Client: My target is an archaeal ribose-phosphate pyrophosphokinase: MLNRHAKELRRDSLIIIAGSASPKLAARVATQLKCPLLKPELKHFPDGELYVRLDTKLEGKDVAIVQSTSQPQNDNLIELFLMLDAAKDLGARHVTAAVPYLTSLWQDKRFKPGEATSVHTICKLIEHAGADDFLTVDMHNDGVIQNFSIPTYNLTAIPLLGQYLAKLKLQDPIILGIDKGLLERVRRVAVELKADYDYLEKRRVAPKKTAIQPKHLDVAKRDVVLVDDIISTGSTIIEATRILRRQRAHKIYAACTHPVLAGDALQKILKVDVQAVIATDTIEHRTSVVSVAPLIAGAIHQGF

My starting design is an 80-residue minibinder: MSKYKYKYELYPKIKFSVEEINKKMKEIKEKLEENGLSMKDINLFQLEIREDGLYIVLYTKNKKLVEVLSKDFEVKELKE

Folding the sequences together gives this model.
């Protein structure tokens, strides 16, 4: 019993719990905080029911559960609820739900009568399951963030993406937002790279109409970084890349916080000669070359 | 549904780095604790990229928190 306490940093009485969707990120956060990492016992019964067990008493401990709700979304969400409940049952003093990417159900239509407001339900279940506060990254849906009644932290990984891109020593770079809504983020990334910036106007369905509306972009022989918050199917990145290739851009990169990259999206993006997709570990993916661990660790350390 | 369930918005502009974010969070935490408050009295903490830079934006319904931080933050009273 005493040997478990000897392995803690003892500074904060903090334990990081590694959700199955975010095991590497949780480990990085624990390393940054110099605190123990707890891996839950996790399995599925033969019928698919999820089993979760925390094999430690948590009395007097502050706990942060690190779990994105990426694919498979429902399993990862149920796992989060079970870990929250188990941590409270084991006597945890304070439990943070650190959900670097919370899947949003806003991508579907919500205008028909009788549609459930799944965002509201999910937030209430996180609180009811035992979260004392909630932490996420680059959540740009006010409806989601404002549904929590517990203390909530919405951080941004854009500074980390900018720092990483600056180290690439790109050739005369241009930072290009997928649309006007990205302008402020694109401007900030461009400052880090001492680069030009703009955004793309999306063309219509008609193939004869192409509109790239940069005031001062001549992309010829220049590196281009396409920036978005989330890359899911990659269709906009692919379309933009084809246009930039016709304009003789040098190397083309895509950057985002959340690499959803559904299905074969990454393969399709690379096939149109995107040099790399650069993303963060808010979702664990081979493109997740930028870690948000310093950001999350800092917030956990100061939020308690 | 009301977009804001909080009474107050507070914000300063900060430098665009994780180190400055963490430093500023520590400063906020210490100032609140010196005055009998804690980070838990902040209802929503957001990092926002606005037209002219990166901001820490705090939302709260706690007027004492506003009084403590008003020297360092601009304050906006929100309507429900």
């Amino acid at each position: 019993m005493l040997n478990r306490h000897a392995k803690e940093l003892r500074r904060d009485s903090l334990i990081i719990i590694a959700g199955s969707a975010s095991p590497k990120l949780a480990a990085r956060v624990a390393t940054q905080l110099k605190c123990p990492l707890l891996k839950p016992e996790l399995k599925h019964f033969p019928d698919g029911e999820l089993y979760v067990r925390l094999d430690t008493k948590l009395e007097g401990k502050d706990v942060a559960i690190v779990q994105s709700t990426s694919q498979p979304q429902n399993d990862n969400l149920i796992e989060l609820f079970l870990m929250l409940d188990a941590a409270k049952d084991l006597g945890a003093r304070h439990v943070t739900a650190a959900v670097p990417y919370l899947t949003s159900l806003w991508q579907d239509k919500r205008f028909k009568p009788g549609e459930a407001t799944s965002v509201h339900t999910i937030c209430k279940l996180i609180e009811h399951a035992g979260a004392d506060d909630f932490l996420t990254v680059d959540m740009h849906n006010d409806g989601v963030i404002q549904n929590f009644s517990i203390p909530t932290y919405n951080l941004t990984a854009i500074p980390l993406l900018g720092q990483y891109l600056a180290k690439l020593k790109l050739q005369d770079p241009i930072i290009l937002g997928i649309d006007k809504g990205l302008l402020e983020r694109v401007r900030r990334v461009a400052v880090e790279l001492k680069a030009d910036y703009d955004y793309l106007e999306k063309r219509r369905v008609a193939p004869k109409k192409t509109a790239i509306q940069p005031k001062h972009l001549d992309v010829a022989k220049r590196d281009v970084v396409l920036v978005d918050d989330i890359i899911s199917t990659g269709s906009t990145i692919i379309e933009a890349t084809r246009i930039l290739r016709r304009q003789r851009a040098h190397k083309i990169y895509a950057a985002c916080t959340h690499p959803v990259l559904a299905g074969d999206a990454l393969q399709k993006i690379l096939k149109v000669d995107v040099q790399a997709v650069i993303a963060t570990d808010t979702i664990e993916h081979r493109t997740s070359v930028v870690s948000v661990a310093p950001l999350i660790a800092g917030a956990i350390h100061q939020g308690f | 549904m009301s977009k804001y369930k909080y009474k107050y918005e507070l914000y300063p502009k900060i430098k665009f780095s994780v180190e400055e974010i963490n430093k500023k969070m520590k400063e906020i935490k210490e100032k609140l604790e010196e005055n009998g408050l804690s980070m838990k009295d902040i209802n929503l903490f957001q990092l926002e990229i606005r037209e002219d830079g990166l901001y820490i934006v705090l939302y709260t319904k706690n007027k004492k928190l506003v009084e403590v931080l008003s020297k360092d933050f601009e304050v906006k009273e929100l309507k429900e």

Where do they meet?

Consultant: All structures and binding outcomes here are computed, not measured. The binder's second strand pairs with target strand residues T152 and N154 through backbone hydrogen bonds from N43, F45 and L47. Its first helix lies against the target helix spanning P294 to G303, while F16, in a binder loop, rests on target I158, P159, R188 and E192. Numbers above 80 always belong to the target, and lower ones to the binder unless I say otherwise. The baseline is the best design so far.

Client: Would the Y4E/N43S/L54M variant be expected to bind less well than the baseline?

Consultant: No, comparable binding is predicted, so the baseline stays. Loop residue 4 loses target Q146, while M54, on the third strand, settles against P159. S43 keeps the strand pairing, which uses only its backbone.

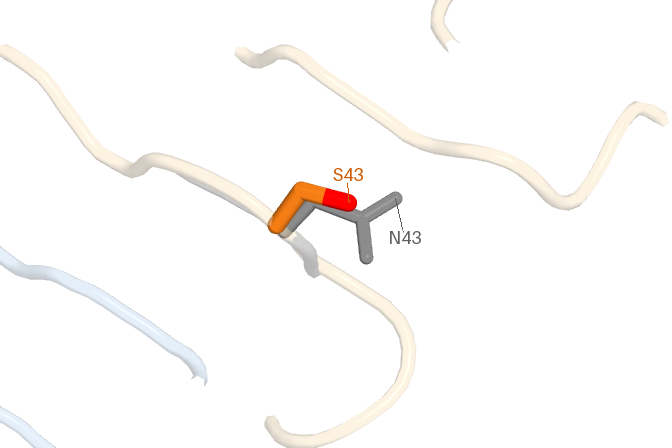
N43S, with no target residue near enough to draw; close-ups show old side chains in gray, new ones in orange and target residues in blue. Dashes in these pictures mark polar contacts in a single prediction; the text follows the consensus of the predictions, so the two can differ.

Client: Rate N43D/Q46N: helps, hurts, or neutral?

Consultant: Neutral, as predicted by the model, so neither is kept. D43 still pairs with target T152, and the shorter N46 retains its hydrogen bond to N154 but loses the packing. Elsewhere, E51 gains a salt bridge to target R187, and Y4 leaves Q146.

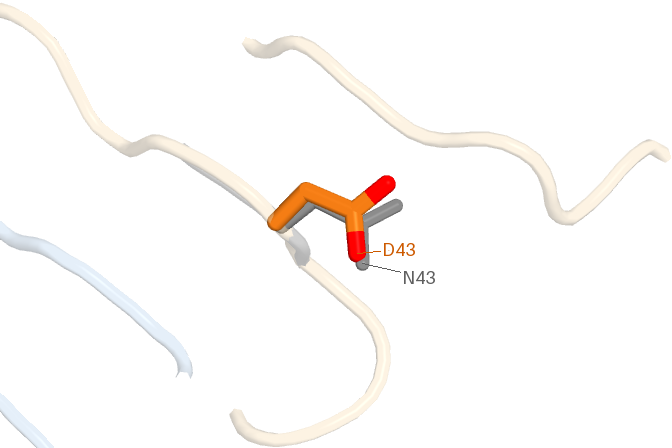
N43D, with no target residue close enough to show.

Client: F16I/I21V/Q46E would impair recognition of the target. True?

Consultant: True, predicted recognition is greatly impaired. I16 only grazes the patch the aromatic ring covers, and V21, in the helix, no longer reaches target L295. E46 keeps its bond to N154 but puts negative charge near D142. Lost packing and repulsion could both contribute.

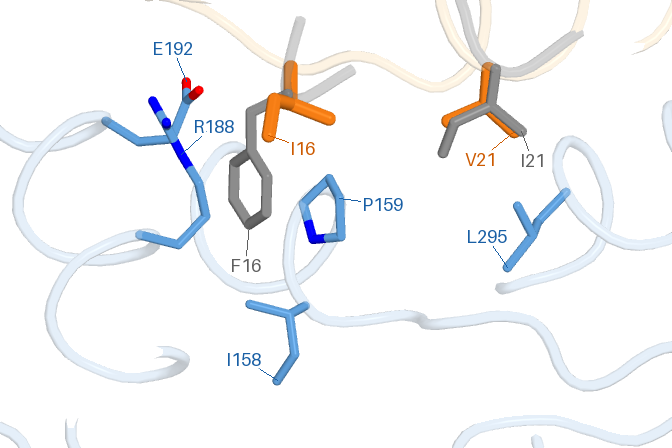
F16I/I21V with target I158, P159, R188, E192 and L295.

Client: How does binding shift, if at all, with Y4W/M25W/K29E?

Consultant: Predicted binding shifts downward. W4 loses target Q146, yet in the helix W25 adds Y153 and L155, and E29 trades a hydrogen bond to the H301 backbone for a salt bridge with the target's K7. These contacts don't readily explain the decline.

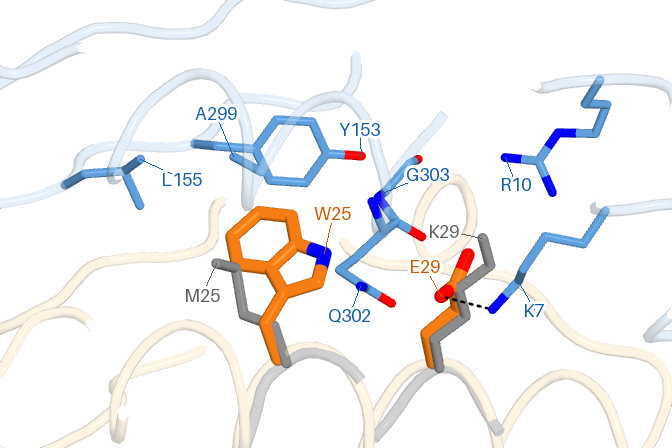
M25W/K29E with target K7, Y153, L155, A299 and Q302.

Client: Hypothetically, would M25I/E51K make predicted binding worse or better?

Consultant: Neither, in the model, and the baseline stands. I25 holds target Q302 but loses A299. In its loop, K51 lies against R187 and moves its backbone hydrogen bond to E184, so reversing this charge seems tolerated.

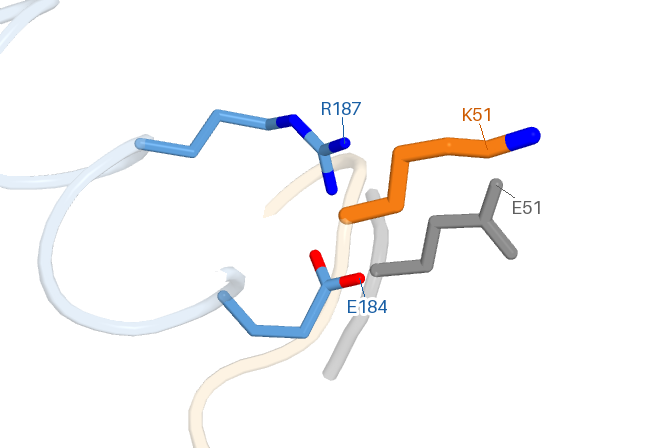
E51K with target E184 and R187.

Client: Would weaker binding be expected from V18I/L54K?

Consultant: Yes, much weaker binding is predicted. In the baseline, V18 nestles against target L160, P294 and L295, and L54 skims T156 and P159. The variant cannot be placed reliably, so its contacts are unknown. A charge at the previously hydrophobic position 54 may be costly.

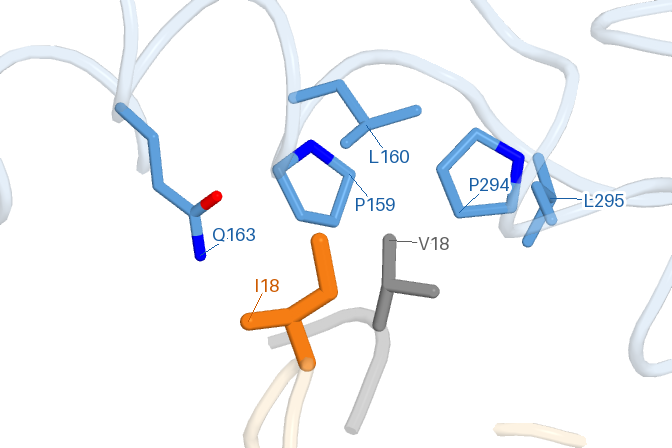
V18I laid onto the baseline pose, with target L160, P294 and L295.

Client: Does K29E/F45A help, hurt, or do neither?

Consultant: It hurts predicted binding severely. A45 preserves the strand pairing and touches target Y153 but loses L155. E29 bonds to the backbone of G303 instead of H301, and M25 and K26 lose some helix packing. The missing ring plausibly leaves a gap, though its effect isn't isolated.

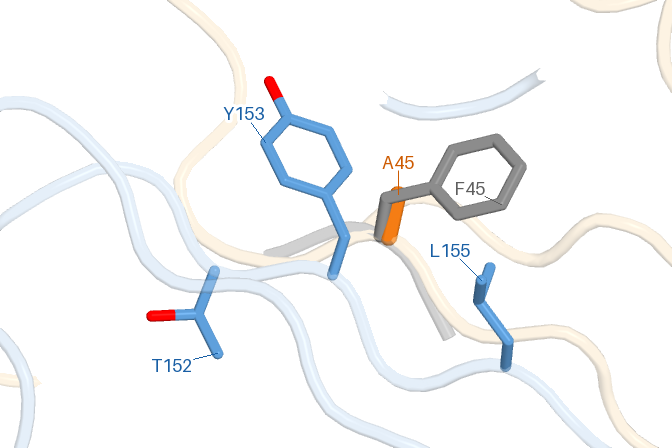
F45A with target T152, Y153 and L155.

Client: L47Y/E51I would impair recognition. True?

Consultant: True, modelled recognition falls sharply. Y47 keeps leucine's contacts with target N154, L155 and T156, and I51 shifts its backbone bond from R187 to E184. However, F16 comes away from I158, P159 and R188, so the bulkier tyrosine may alter how the binder sits.

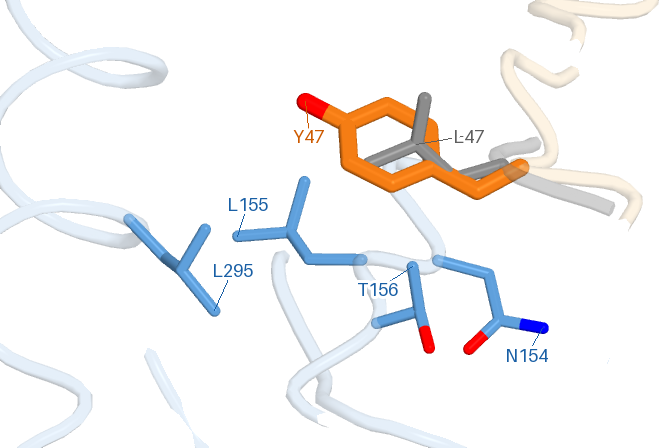
L47Y with target N154, L155, T156 and L295.

Client: Can you tell me how binding shifts with N22L/I49D?

Consultant: Downward, by prediction. L22 exchanges a hydrogen bond to the target's P294 backbone for contact with G298. D49, on the second strand, keeps E184 and R185 but loses I158 and R188, and V18, I21 and K29 also shed contacts. Aspartate may be too polar beside I158.

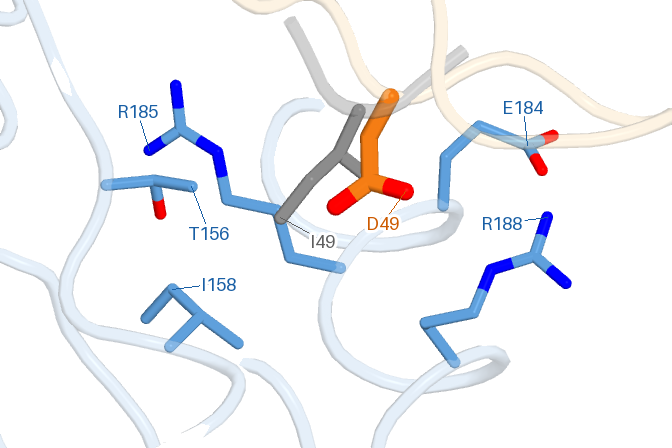
I49D with target I158, E184, R185 and R188.

Client: Would Y4S/F16Y/L54A make predicted binding worse or better?

Consultant: Far worse, the model predicts. S4 and A54 make no lasting target contact, and Y16 retains P159 and R188 but loses I158 and E192. The added hydroxyl may fit poorly, and alanine may remove support nearby.

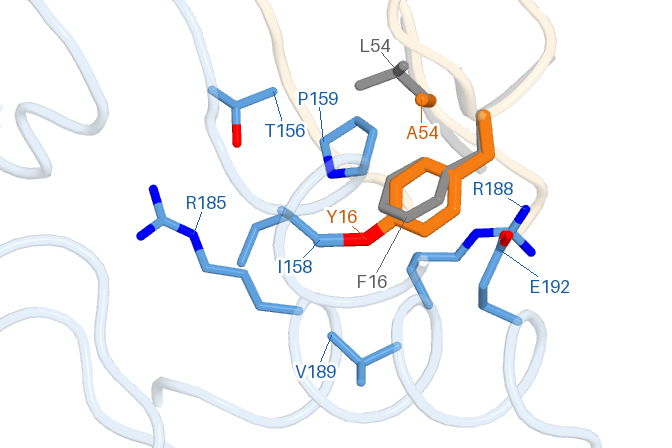
F16Y/L54A with target T156, I158, P159, R188 and E192.

Client: Is F16Y/N22H/L47I predicted to bind less well?

Consultant: Yes, weaker binding is expected. I47 preserves the strand contacts, but Y16 has no stable hold on the target, and H22 swaps the P294 bond for contact with G298. V18 and I21 lose packing too. Disturbing the F16 patch is again a plausible cause.

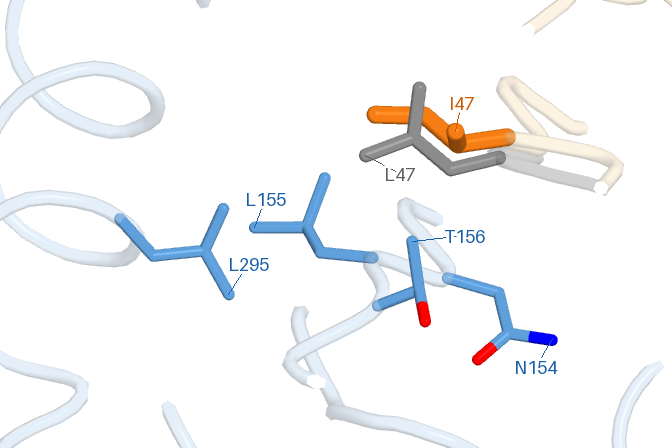
L47I with target N154, L155, T156 and L295.

Client: Rate S17T/N22S/K26R: helps, hurts, or neutral?

Consultant: Hurts, in the prediction. Loop residue 17 brushes target Q163 instead of P159, and R26 rests on Q302 as lysine does. S22 gives up the P294 bond with little packing in return, which may explain the loss.

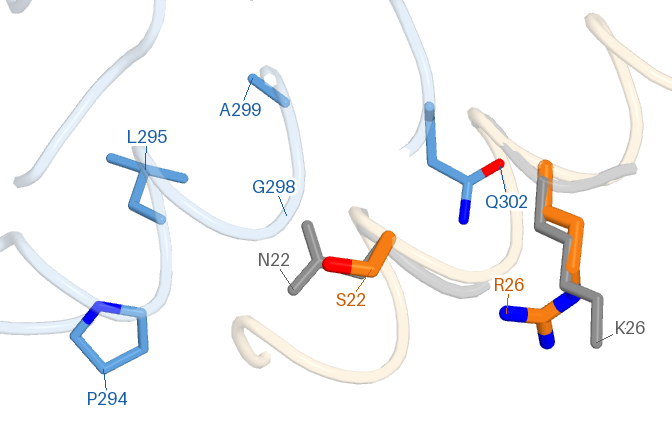
N22S/K26R with target P294, G298 and Q302.

Client: L47M/E51L/L54K would impair recognition. True?

Consultant: True, predicted recognition suffers heavily. No dependable pose emerges, so the fate of the contacts with target N154, L155 and R187 is unknown. Both variants carrying L54K behave this way, which implicates the lysine without proving it responsible.

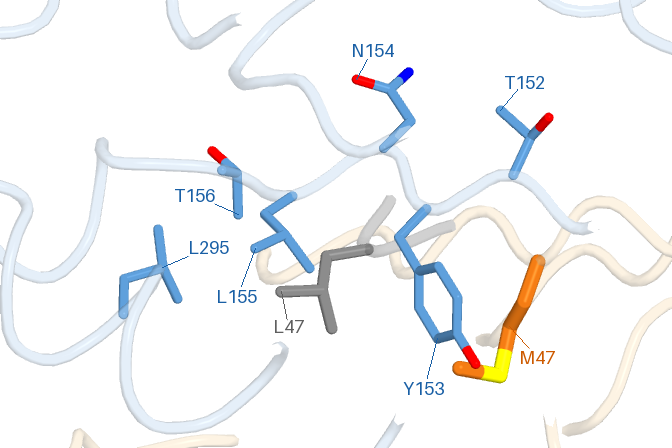
L47M laid onto the baseline pose, with target N154, L155, T156 and L295.

Client: How does binding shift, if at all, with K29R/L47P/I49V?

Consultant: Computed binding hardly shifts, so the starting design remains the baseline. P47, lacking an amide hydrogen, loses the pairing with target N154 but still touches L155. V49 keeps I158, R185 and R188. R29 bonds to Q302, despite nearing the target's positive K7, and E51 gains a salt bridge to R187. Gains may offset losses.

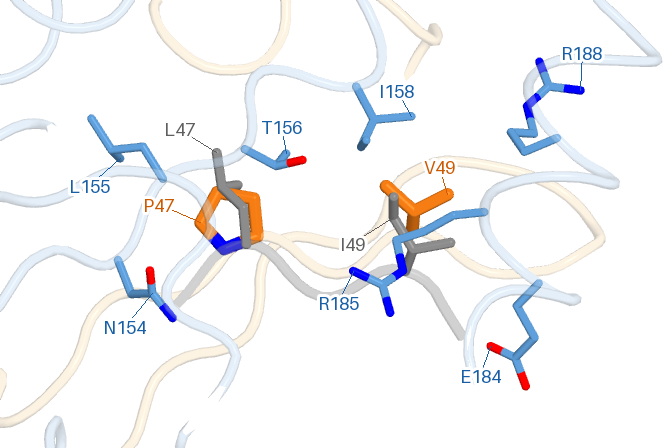
L47P/I49V with target N154, L155, I158, R185 and R188.

Client: Hypothetically, would V18A/M25F make predicted binding worse or better?

Consultant: Worse, by prediction, so neither is kept. A18 retains target L160 but loses P294 and L295. F25 reaches L155 while F45 loses it, suggesting the rings compete.

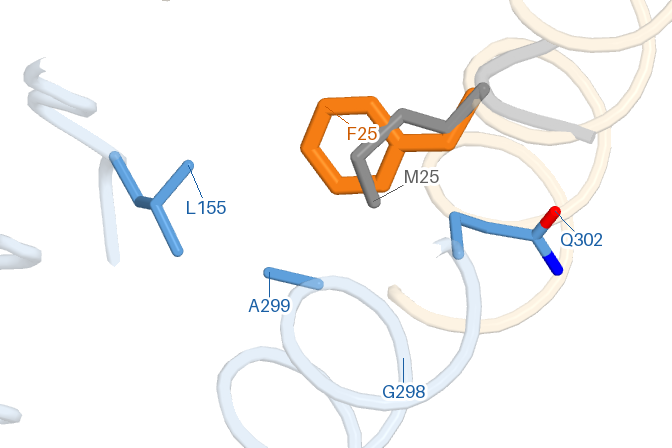
M25F with target L155, G298, A299 and Q302.

Client: Would K29R/N43D/L47N be expected to bind less well than the baseline?

Consultant: No, better binding is predicted, and all three enter the baseline. N47, similar in size to leucine, keeps its contacts and adds a hydrogen bond to the target's T156 backbone. R29 bonds to Q302 instead of H301, and D43 still pairs with T152. K29R and N43D each appear in a neutral variant, making N47 the likeliest contributor, though nothing isolates it.

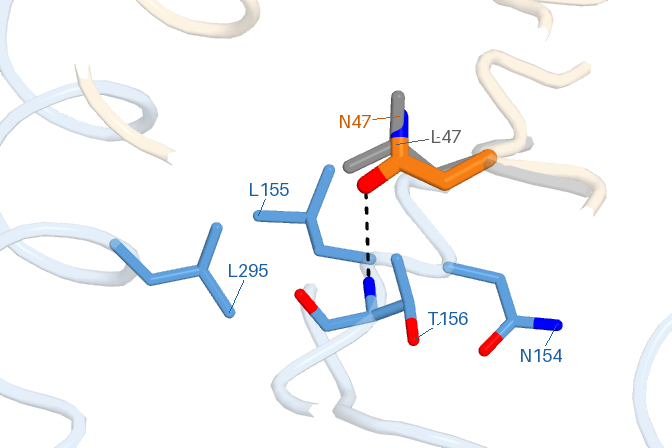
L47N with target N154, L155, T156 and L295.

Client: Rate N22L/L54F: helps, hurts, or neutral?

Consultant: Helps, the model predicts, and both are kept. L22 replaces the P294 bond with packing against target G298, where glycine leaves room, and F54 sits on T156, which leucine only skims. V18 loses P294, and I49 loses I158 and R188, so the new packing presumably outweighs these losses. N22L also appears in a variant predicted to be weaker, and neither mutation can take sole credit.

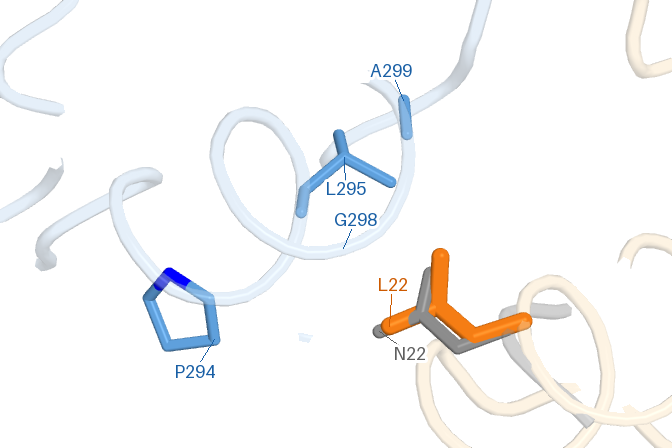
N22L with target P294, L295, G298 and A299.

Client: Which design is best overall?

Consultant: N22L/K29R/N43D/L47N/L54F, predicted to bind far better than the start, with a confidently modelled interface: MSKYKYKYELYPKIKFSVEEILKKMKEIREKLEENGLSMKDIDLFQNEIREDGFYIVLYTKNKKLVEVLSKDFEVKELKE

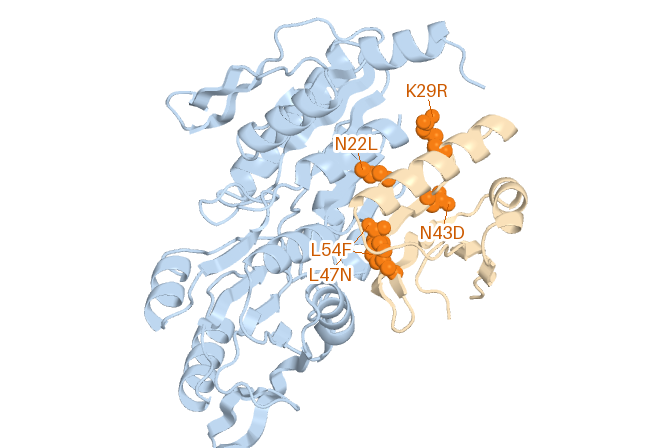
The final complex, with the target pale blue, the binder pale orange and mutated side chains as orange spheres.

Client: What does this target want from a binder?

Consultant: The predictions favor a strand paired with target T152 and N154, with F45 covering Y153 and L155 and asparagine at 47 bonding to T156. Around it, they favor hydrophobic packing: F16 on the I158 and P159 patch, V18 on L160 and L295, L22 on G298, and F54 on T156. They also favor an aliphatic residue at 49 and arginine at 29, bonding to Q302.

They disfavor variants that replace F16, shrink F45, or introduce aromatics at 25 or 47, acids at 29 or 49, or lysine or alanine at 54. Every variant combines mutations, so each of these preferences is an inference.